# Fitting a minibinder to a thioredoxin domain

The surface this binder covers is a short, glutamate-rich helix with a methionine among its acids, flanked by loops carrying valines and lysines. It belongs to a thioredoxin domain-containing protein from the Bacillus cereus group.

Target sequence: MKVMKFYQTPCTPCNMLVDTMSRLGVTADEEYNVKEEKGMEMAGEFGVVKTPVLILLDDTGAEVQRYQGVGQSKVTEIFTKRGLL

Starting minibinder, 93 residues: DDEDADSASSRLIRIMRQMAKIVRKLYQRRFFHDDDDDEDDEQTRRIVKLFRKYVRLYRFIKRAHRRGDPREVRRHFREFIRLTKELIRLLEQ

Modelled complex:
Amino acid sequence: MKVMKFYQTPCTPCNMLVDTMSRLGVTADEEYNVKEEKGMEMAGEFGVVKTPVLILLDDTGAEVQRYQGVGQSKVTEIFTKRGLL
Amino acid sequence: DDEDADSASSRLIRIMRQMAKIVRKLYQRRFFHDDDDDEDDEQTRRIVKLFRKYVRLYRFIKRAHRRGDPREVRRHFREFIRLTKELIRLLEQ
């Protein structure tokens, strides 16, 4: 499994997600800045229209779960399924 | 002129890249700088779906170019133009 993080700069909620992830001791496997060409292409492919977003993928690359937000409960749930918590 | 299909394919890729840049900027402006949530109406879902198709086609054509397959690049260019025009029209409303 992998976790993708979509973000942008500046973005106050994105900074809050960084803080939450730091407190949990986790990092995403891939990070995409939607202001950059590749990040926007990935956002387009996954239908991401706001930031921040976490997307959990299985080993085939299929989406299992996504969360748009900064709440610790859902962040913990996603990274627990990823096996980092 | 005499050269060639490779030069023509490279020109098409450059044009494609320019169009894609315009579409991406409009898409970013619509979705990633807006501080309210017009969410989830039918037009928004249509834009998101078309942009996904657009990105997949863009990548496919770029791969064909990297493989040295100018026929495949040319074959899909008209559809790319059509999607570009439709996306710009929807995003500028």

Nothing here is measured: the structures are predicted, and each mutation's effect is inferred from how the modelled interface is rated.

The binder lays its first two helices against the target. Each mutant is built on the best design so far, the baseline, and compared with it. Mutations always refer to the binder.

## Along the target's helix

Q: What happens with H33N and F51M?

A: The mutant scores above the start and becomes the baseline. In binder helix 2, Phe51 touches target Met40 and Gly44, while the more flexible Met51 keeps only Gly44. Position 33 has no lasting contact either way. Binder Tyr27 gains a hydrogen bond to the target's Val48 backbone, so the benefit may be indirect.

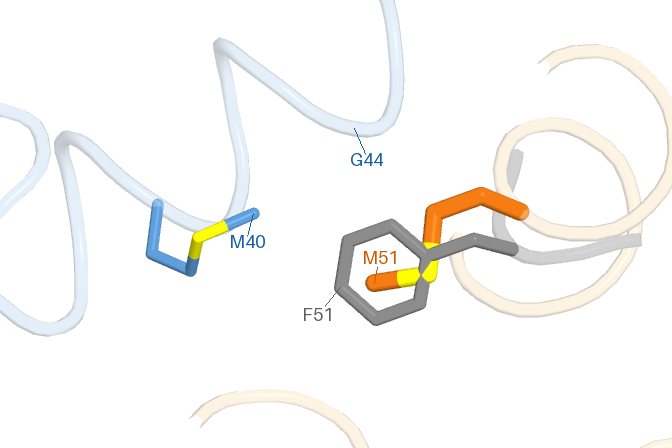
F51M beside target Met40 and Gly44, with the old side chain gray, the new one orange and target residues blue. Here and below, any dashes link polar atoms that lie close in one sampled model; the text counts only contacts that most of the models share.

Q: How do D1N and A20F fare?

A: They are predicted to be beneficial, and both are kept. Position 1 stays off the interface. In binder helix 1, Phe20 reaches target Glu37, Met40 and Glu41, where alanine had no steady contact. Binder Arg17 also gains a salt bridge to target Glu37, so the ring may not be the whole explanation.

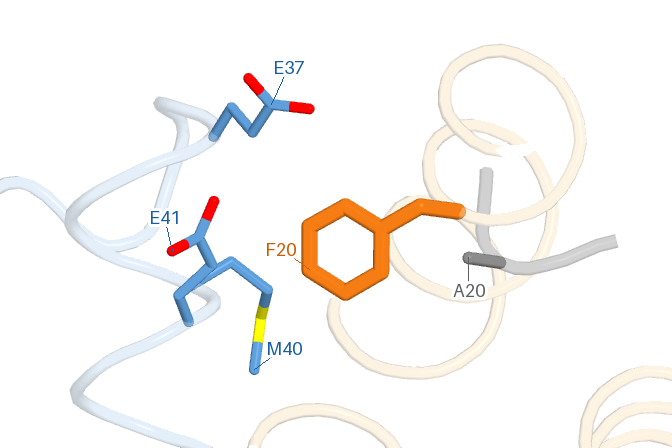
A20F with target Glu37, Met40 and Glu41.

## The end of helix 1 and the target's loops

Q: What do F32I and Y58F do?

A: The calculation favors them, and they join the baseline. Binder Ile32 keeps phenylalanine's contacts with target Val34, Val49 and Thr51, gives up Met40, Val48 and Lys50, and forms a backbone hydrogen bond with Val49. The smaller side chain may let the backbones approach. In helix 2, Y58F removes a hydrogen bond to target Glu37 and contact with Glu41.

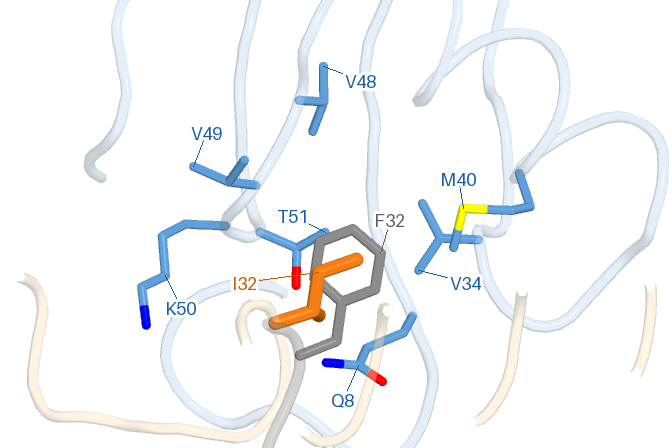
F32I among target Val34, Met40, Val49 and Thr51.

Q: What about I32H with R59K?

A: The pair is predicted to be neutral, so the baseline stands. Binder His32 loses isoleucine's loop contacts. Binder Lys59 retains the salt bridge to target Glu45, touches Glu41 and no longer sits near the like-charged Lys38. Gains and losses may cancel.

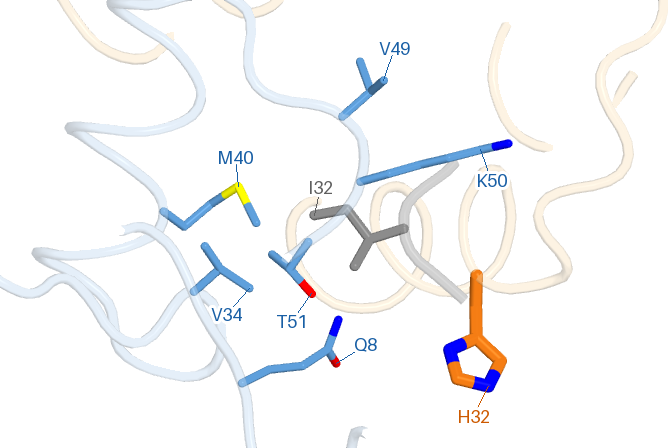
I32H near target Val34, Val49 and Thr51.

Q: How does the combination Q28I, E39L, F58Y and H76K compare?

A: It scores about level and is not kept. Binder Ile28 adds target Val34 to glutamine's contacts with Lys35 and Met40. In the binder's loop, Leu39 trades target Val49 for Lys50. Binder Tyr58 regains its hydrogen bond to target Glu37, and position 76, in helix 3, stays out of contact.

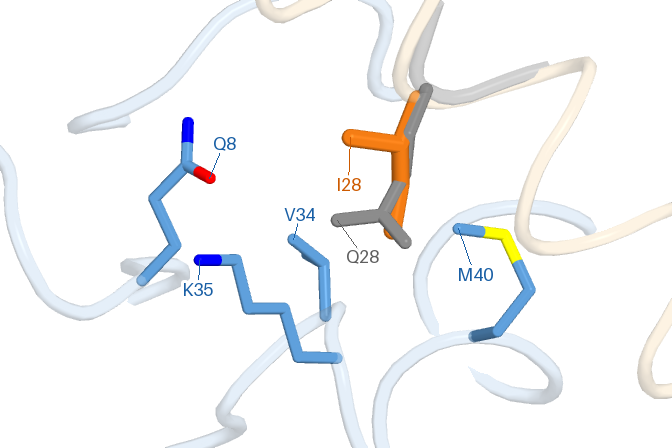
Q28I beside target Val34, Lys35 and Met40.

Q: What follows from F20A and I32F?

A: These reversions are expected to hurt and are dropped. Binder Ala20 loses contact with the target helix. Binder Phe32 touches more of the target than isoleucine does, but lacks the backbone bond to target Val49. Binder Arg17 also loses its salt bridge to target Glu37. Either mutation could be responsible.

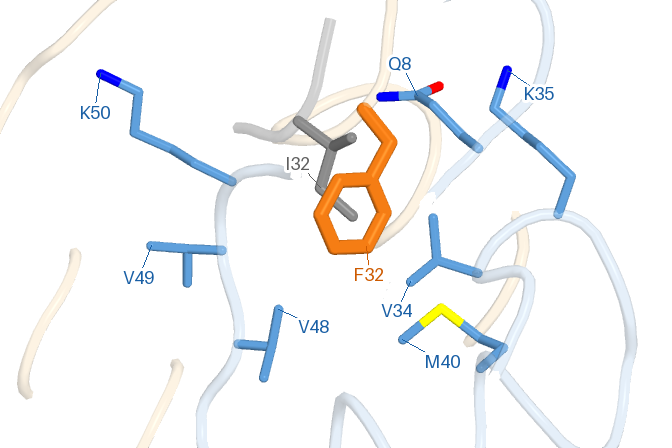
I32F among target Val34, Lys35, Met40 and Val49.

## The glutamate face

Q: What is the effect of F20Y and V55Y?

A: The mutant scores far below the baseline. It has no reliable docked arrangement, so its contacts cannot be read. In the baseline, binder Phe20 lies on the target helix, and Val55 sits against target Glu41, Gly44 and Glu45. Glycine allows close helix packing, which may leave no room for tyrosine at 55.

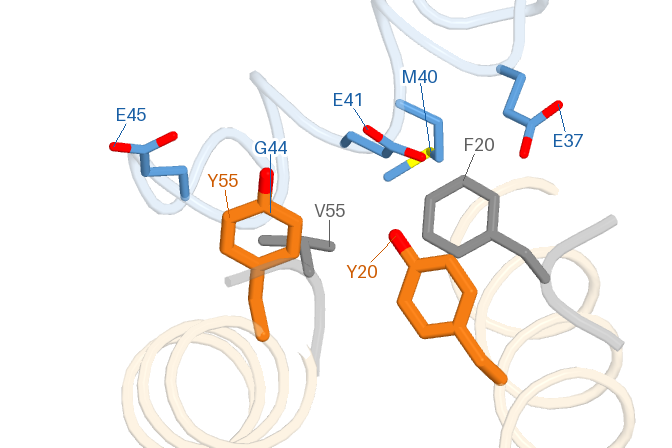
V55Y and F20Y with target Glu37, Met40, Glu41, Gly44 and Glu45.

Q: And R52N with F58Y?

A: The calculation strongly disfavors them and cannot place the binder with confidence. In the baseline, binder Arg52 rests on target Glu45, and Phe58 on target Glu37. Tyrosine at 58 is tolerated in earlier designs, so suspicion falls on losing the long, positive arginine beside an acid.

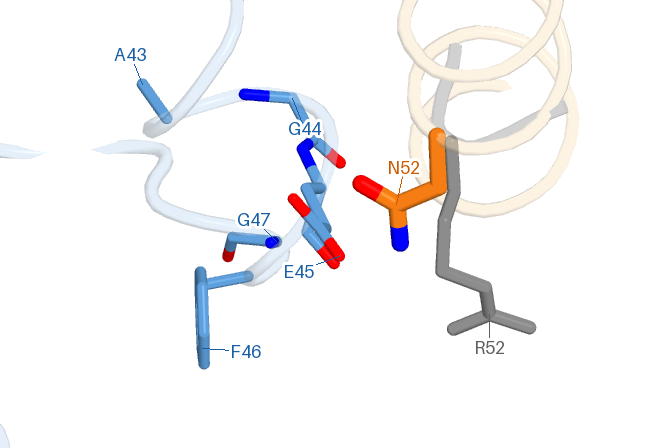
R52N laid onto the baseline's pose, near target Gly44, Glu45 and Phe46.

Q: Where do R17K and E39P land?

A: Below the baseline. Binder Lys17 preserves arginine's packing and salt bridge with target Glu37. Binder Pro39 gives up target Val49 and only grazes Lys50. Proline restricts the backbone and may suit this loop poorly, though its effect is not isolated.

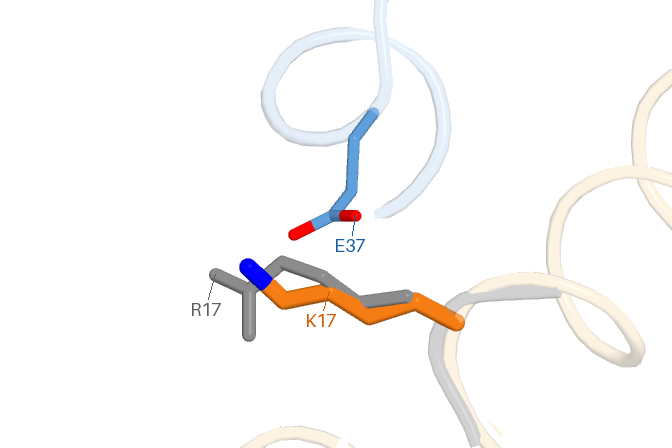
R17K beside target Glu37.

Q: What comes of D35P, L50V, F58Y and K62R?

A: They are predicted to be strongly deleterious. Binder Pro35 loses a faint contact with target Lys50, and binder position 50 remains off the interface. Binder Tyr58 hydrogen-bonds to target Glu37, and Arg62 keeps lysine's salt bridges to target Glu37 and Glu41. Binder Arg24 lets go of target Lys35, but the contacts hardly explain so large a drop.

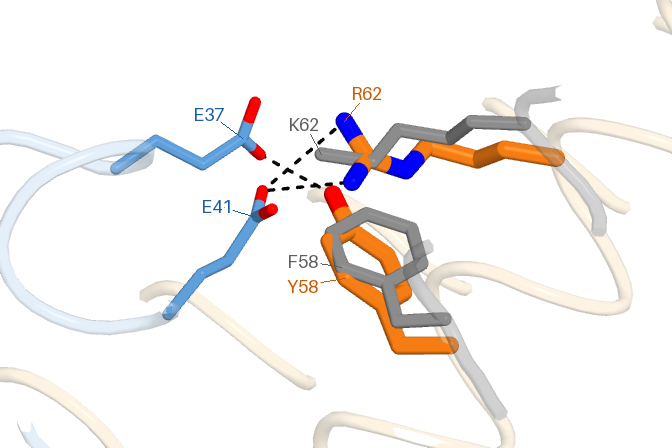
F58Y and K62R facing target Glu37 and Glu41.

## Hydrophobic contacts and their charged neighbors

Q: How do I13V, M16A, Q28I and F31I perform?

A: They are expected to help, and all four enter the baseline. Binder positions 13 and 16 have no steady target contact. Binder Ile28 again adds target Val34, a good match for a nonpolar side chain, while Ile31 stays on target Val49 but loses a backbone hydrogen bond to Lys50.

Elsewhere, binder Glu39 gains a hydrogen bond to target Gln68, and binder Ile32 picks up target Lys50 while losing its backbone bond to Val49. That bond therefore seems dispensable. No single mutation can take the credit.

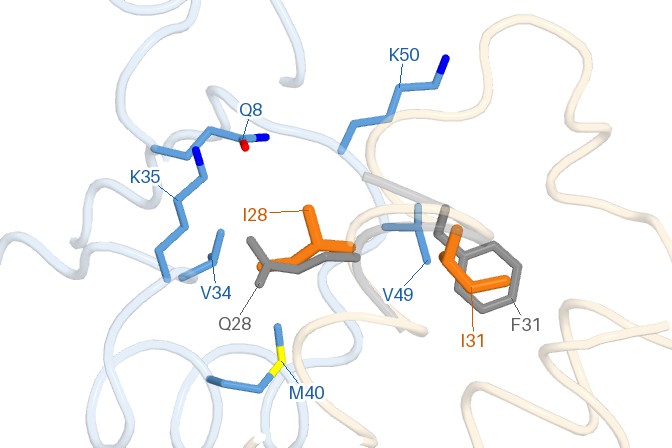
Q28I and F31I with target Val34, Lys35, Met40, Val49 and Lys50.

Q: What do E3L, D37E, K53R and K62R bring?

A: A predicted neutral result, so none is kept. Binder positions 3 and 53 stay off the target, and D37E removes a light brush with target Val49 and Lys50. Binder Arg62 pairs with target Glu41 but no longer Glu37, suggesting that either positive residue can serve here.

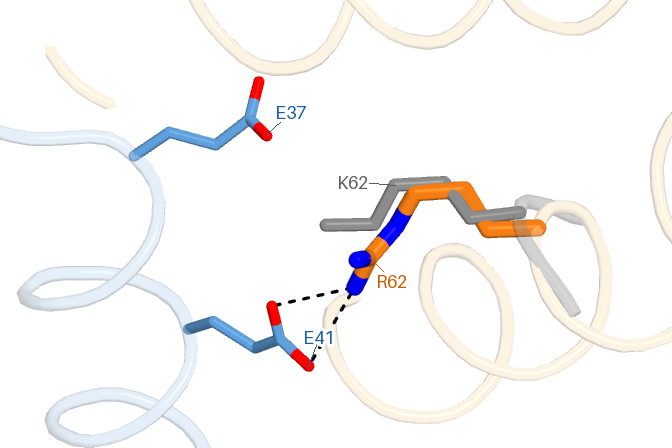
K62R near target Glu37 and Glu41.

Q: What happens with I32V and K62A?

A: The mutant falls far below the baseline, with no dependable model of the complex. Valine shortens the side chain resting on target Val34, Val49, Lys50 and Thr51. Alanine cannot make lysine's salt bridges to target Glu37 and Glu41. Either loss, or both, could matter.

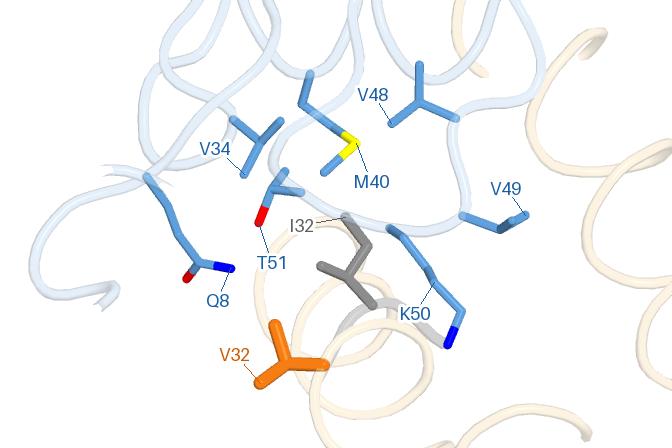
I32V laid onto the baseline's pose, among target Val34, Val49, Lys50 and Thr51.

Q: How about I31E and R56Y?

A: They are disfavored by the calculation. Binder Glu31 keeps target Val49, adds Lys50 and hydrogen-bonds to Gln8, while neighboring binder Ile32 loses target Thr51. In helix 2, Tyr56 still touches target Glu45 but cannot form arginine's salt bridge. The losses plausibly outweigh the new contacts.

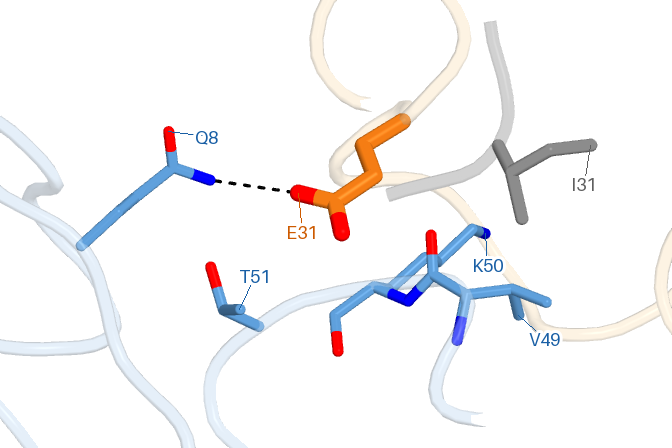
I31E near target Gln8, Val49 and Lys50, with the old binder laid onto the new pose.

Q: What do R17Q and F20E change?

A: The mutant scores about the same, and the baseline stays. Binder Gln17 loses the salt bridge to target Glu37. Binder Glu20 gives up the ring's packing and puts a negative charge near that same acid. Both look unfavorable, and the contacts do not explain the tolerance.

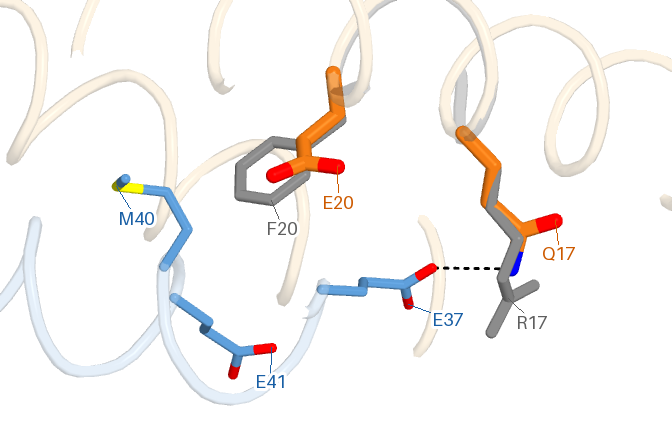
F20E and R17Q with target Glu37, Met40 and Glu41.

Q: How does I32V fare with R52D?

A: The pair is expected to hurt badly, and the binder's placement becomes uncertain. Valine again trims the side chain facing the target's loops, while aspartate replaces a salt bridge to target Glu45 with potential repulsion. Both positions feature in earlier steep drops, so the blame cannot be divided.

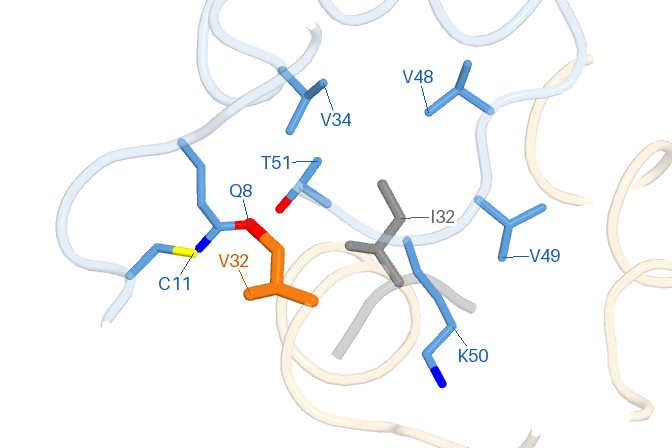
I32V with target Val34, Val49, Lys50 and Thr51.

Q: What results from F20A and E39D?

A: They are predicted to be neutral and are not adopted. The shorter binder Asp39 keeps target Val49 but loses Lys50 and the hydrogen bond to Gln68. Binder Ala20 again leaves the target helix, further suggesting that this baseline can do without the ring.

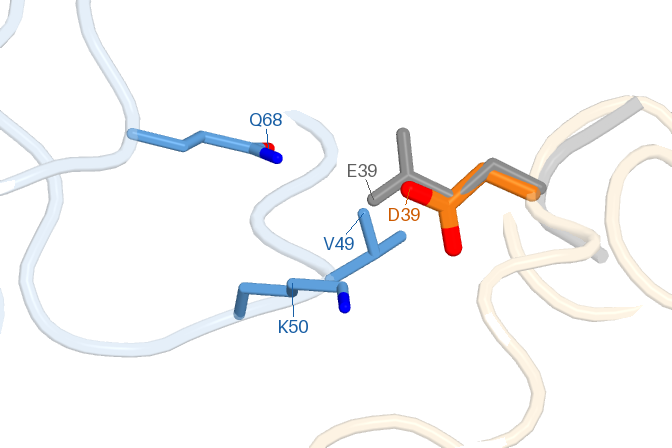
E39D near target Val49, Lys50 and Gln68.

## The whole interface

The best design is the baseline established by I13V, M16A, Q28I and F31I, which also carries D1N, A20F, F32I, H33N, F51M and Y58F. It scores far above the start, and its interface is predicted with confidence.

Final sequence: NDEDADSASSRLVRIARQMFKIVRKLYIRRIINDDDDDEDDEQTRRIVKLMRKYVRLFRFIKRAHRRGDPREVRRHFREFIRLTKELIRLLEQ

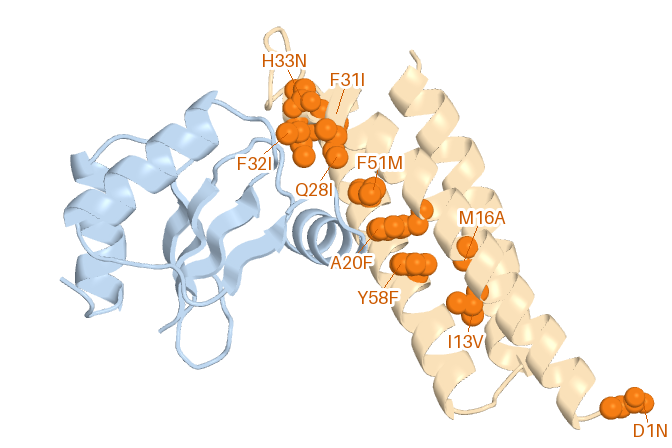
The final complex, with the target pale blue, the binder pale orange and side chains that differ from the start as orange spheres.

The predictions favor a binder that covers the target's nonpolar patch with hydrophobic side chains. Binder Ile28, Ile31 and Ile32 together cover target Val34 and Val49, while binder Tyr27 and Met51 meet target Met40. Binder Arg24, Tyr27 and Asn33 add hydrogen bonds around them. Isoleucine is the best-supported choice at 32, although one histidine mutant holds level.

They also favor positive charge along helix 2, where binder Arg52, Arg56, Arg59 and Lys62 face target Glu37, Glu41 and Glu45, with compact binder Val55 against target Gly44. Binder positions 17 and 20 appear more forgiving in the final design, despite their contacts.

What to avoid is less certain, because every mutant combines changes. The predictions argue against removing positive charge at binder positions 52, 56 or 62, putting a bulky ring at 55, shortening Ile32 to valine, or introducing proline into the loop between the first two helices.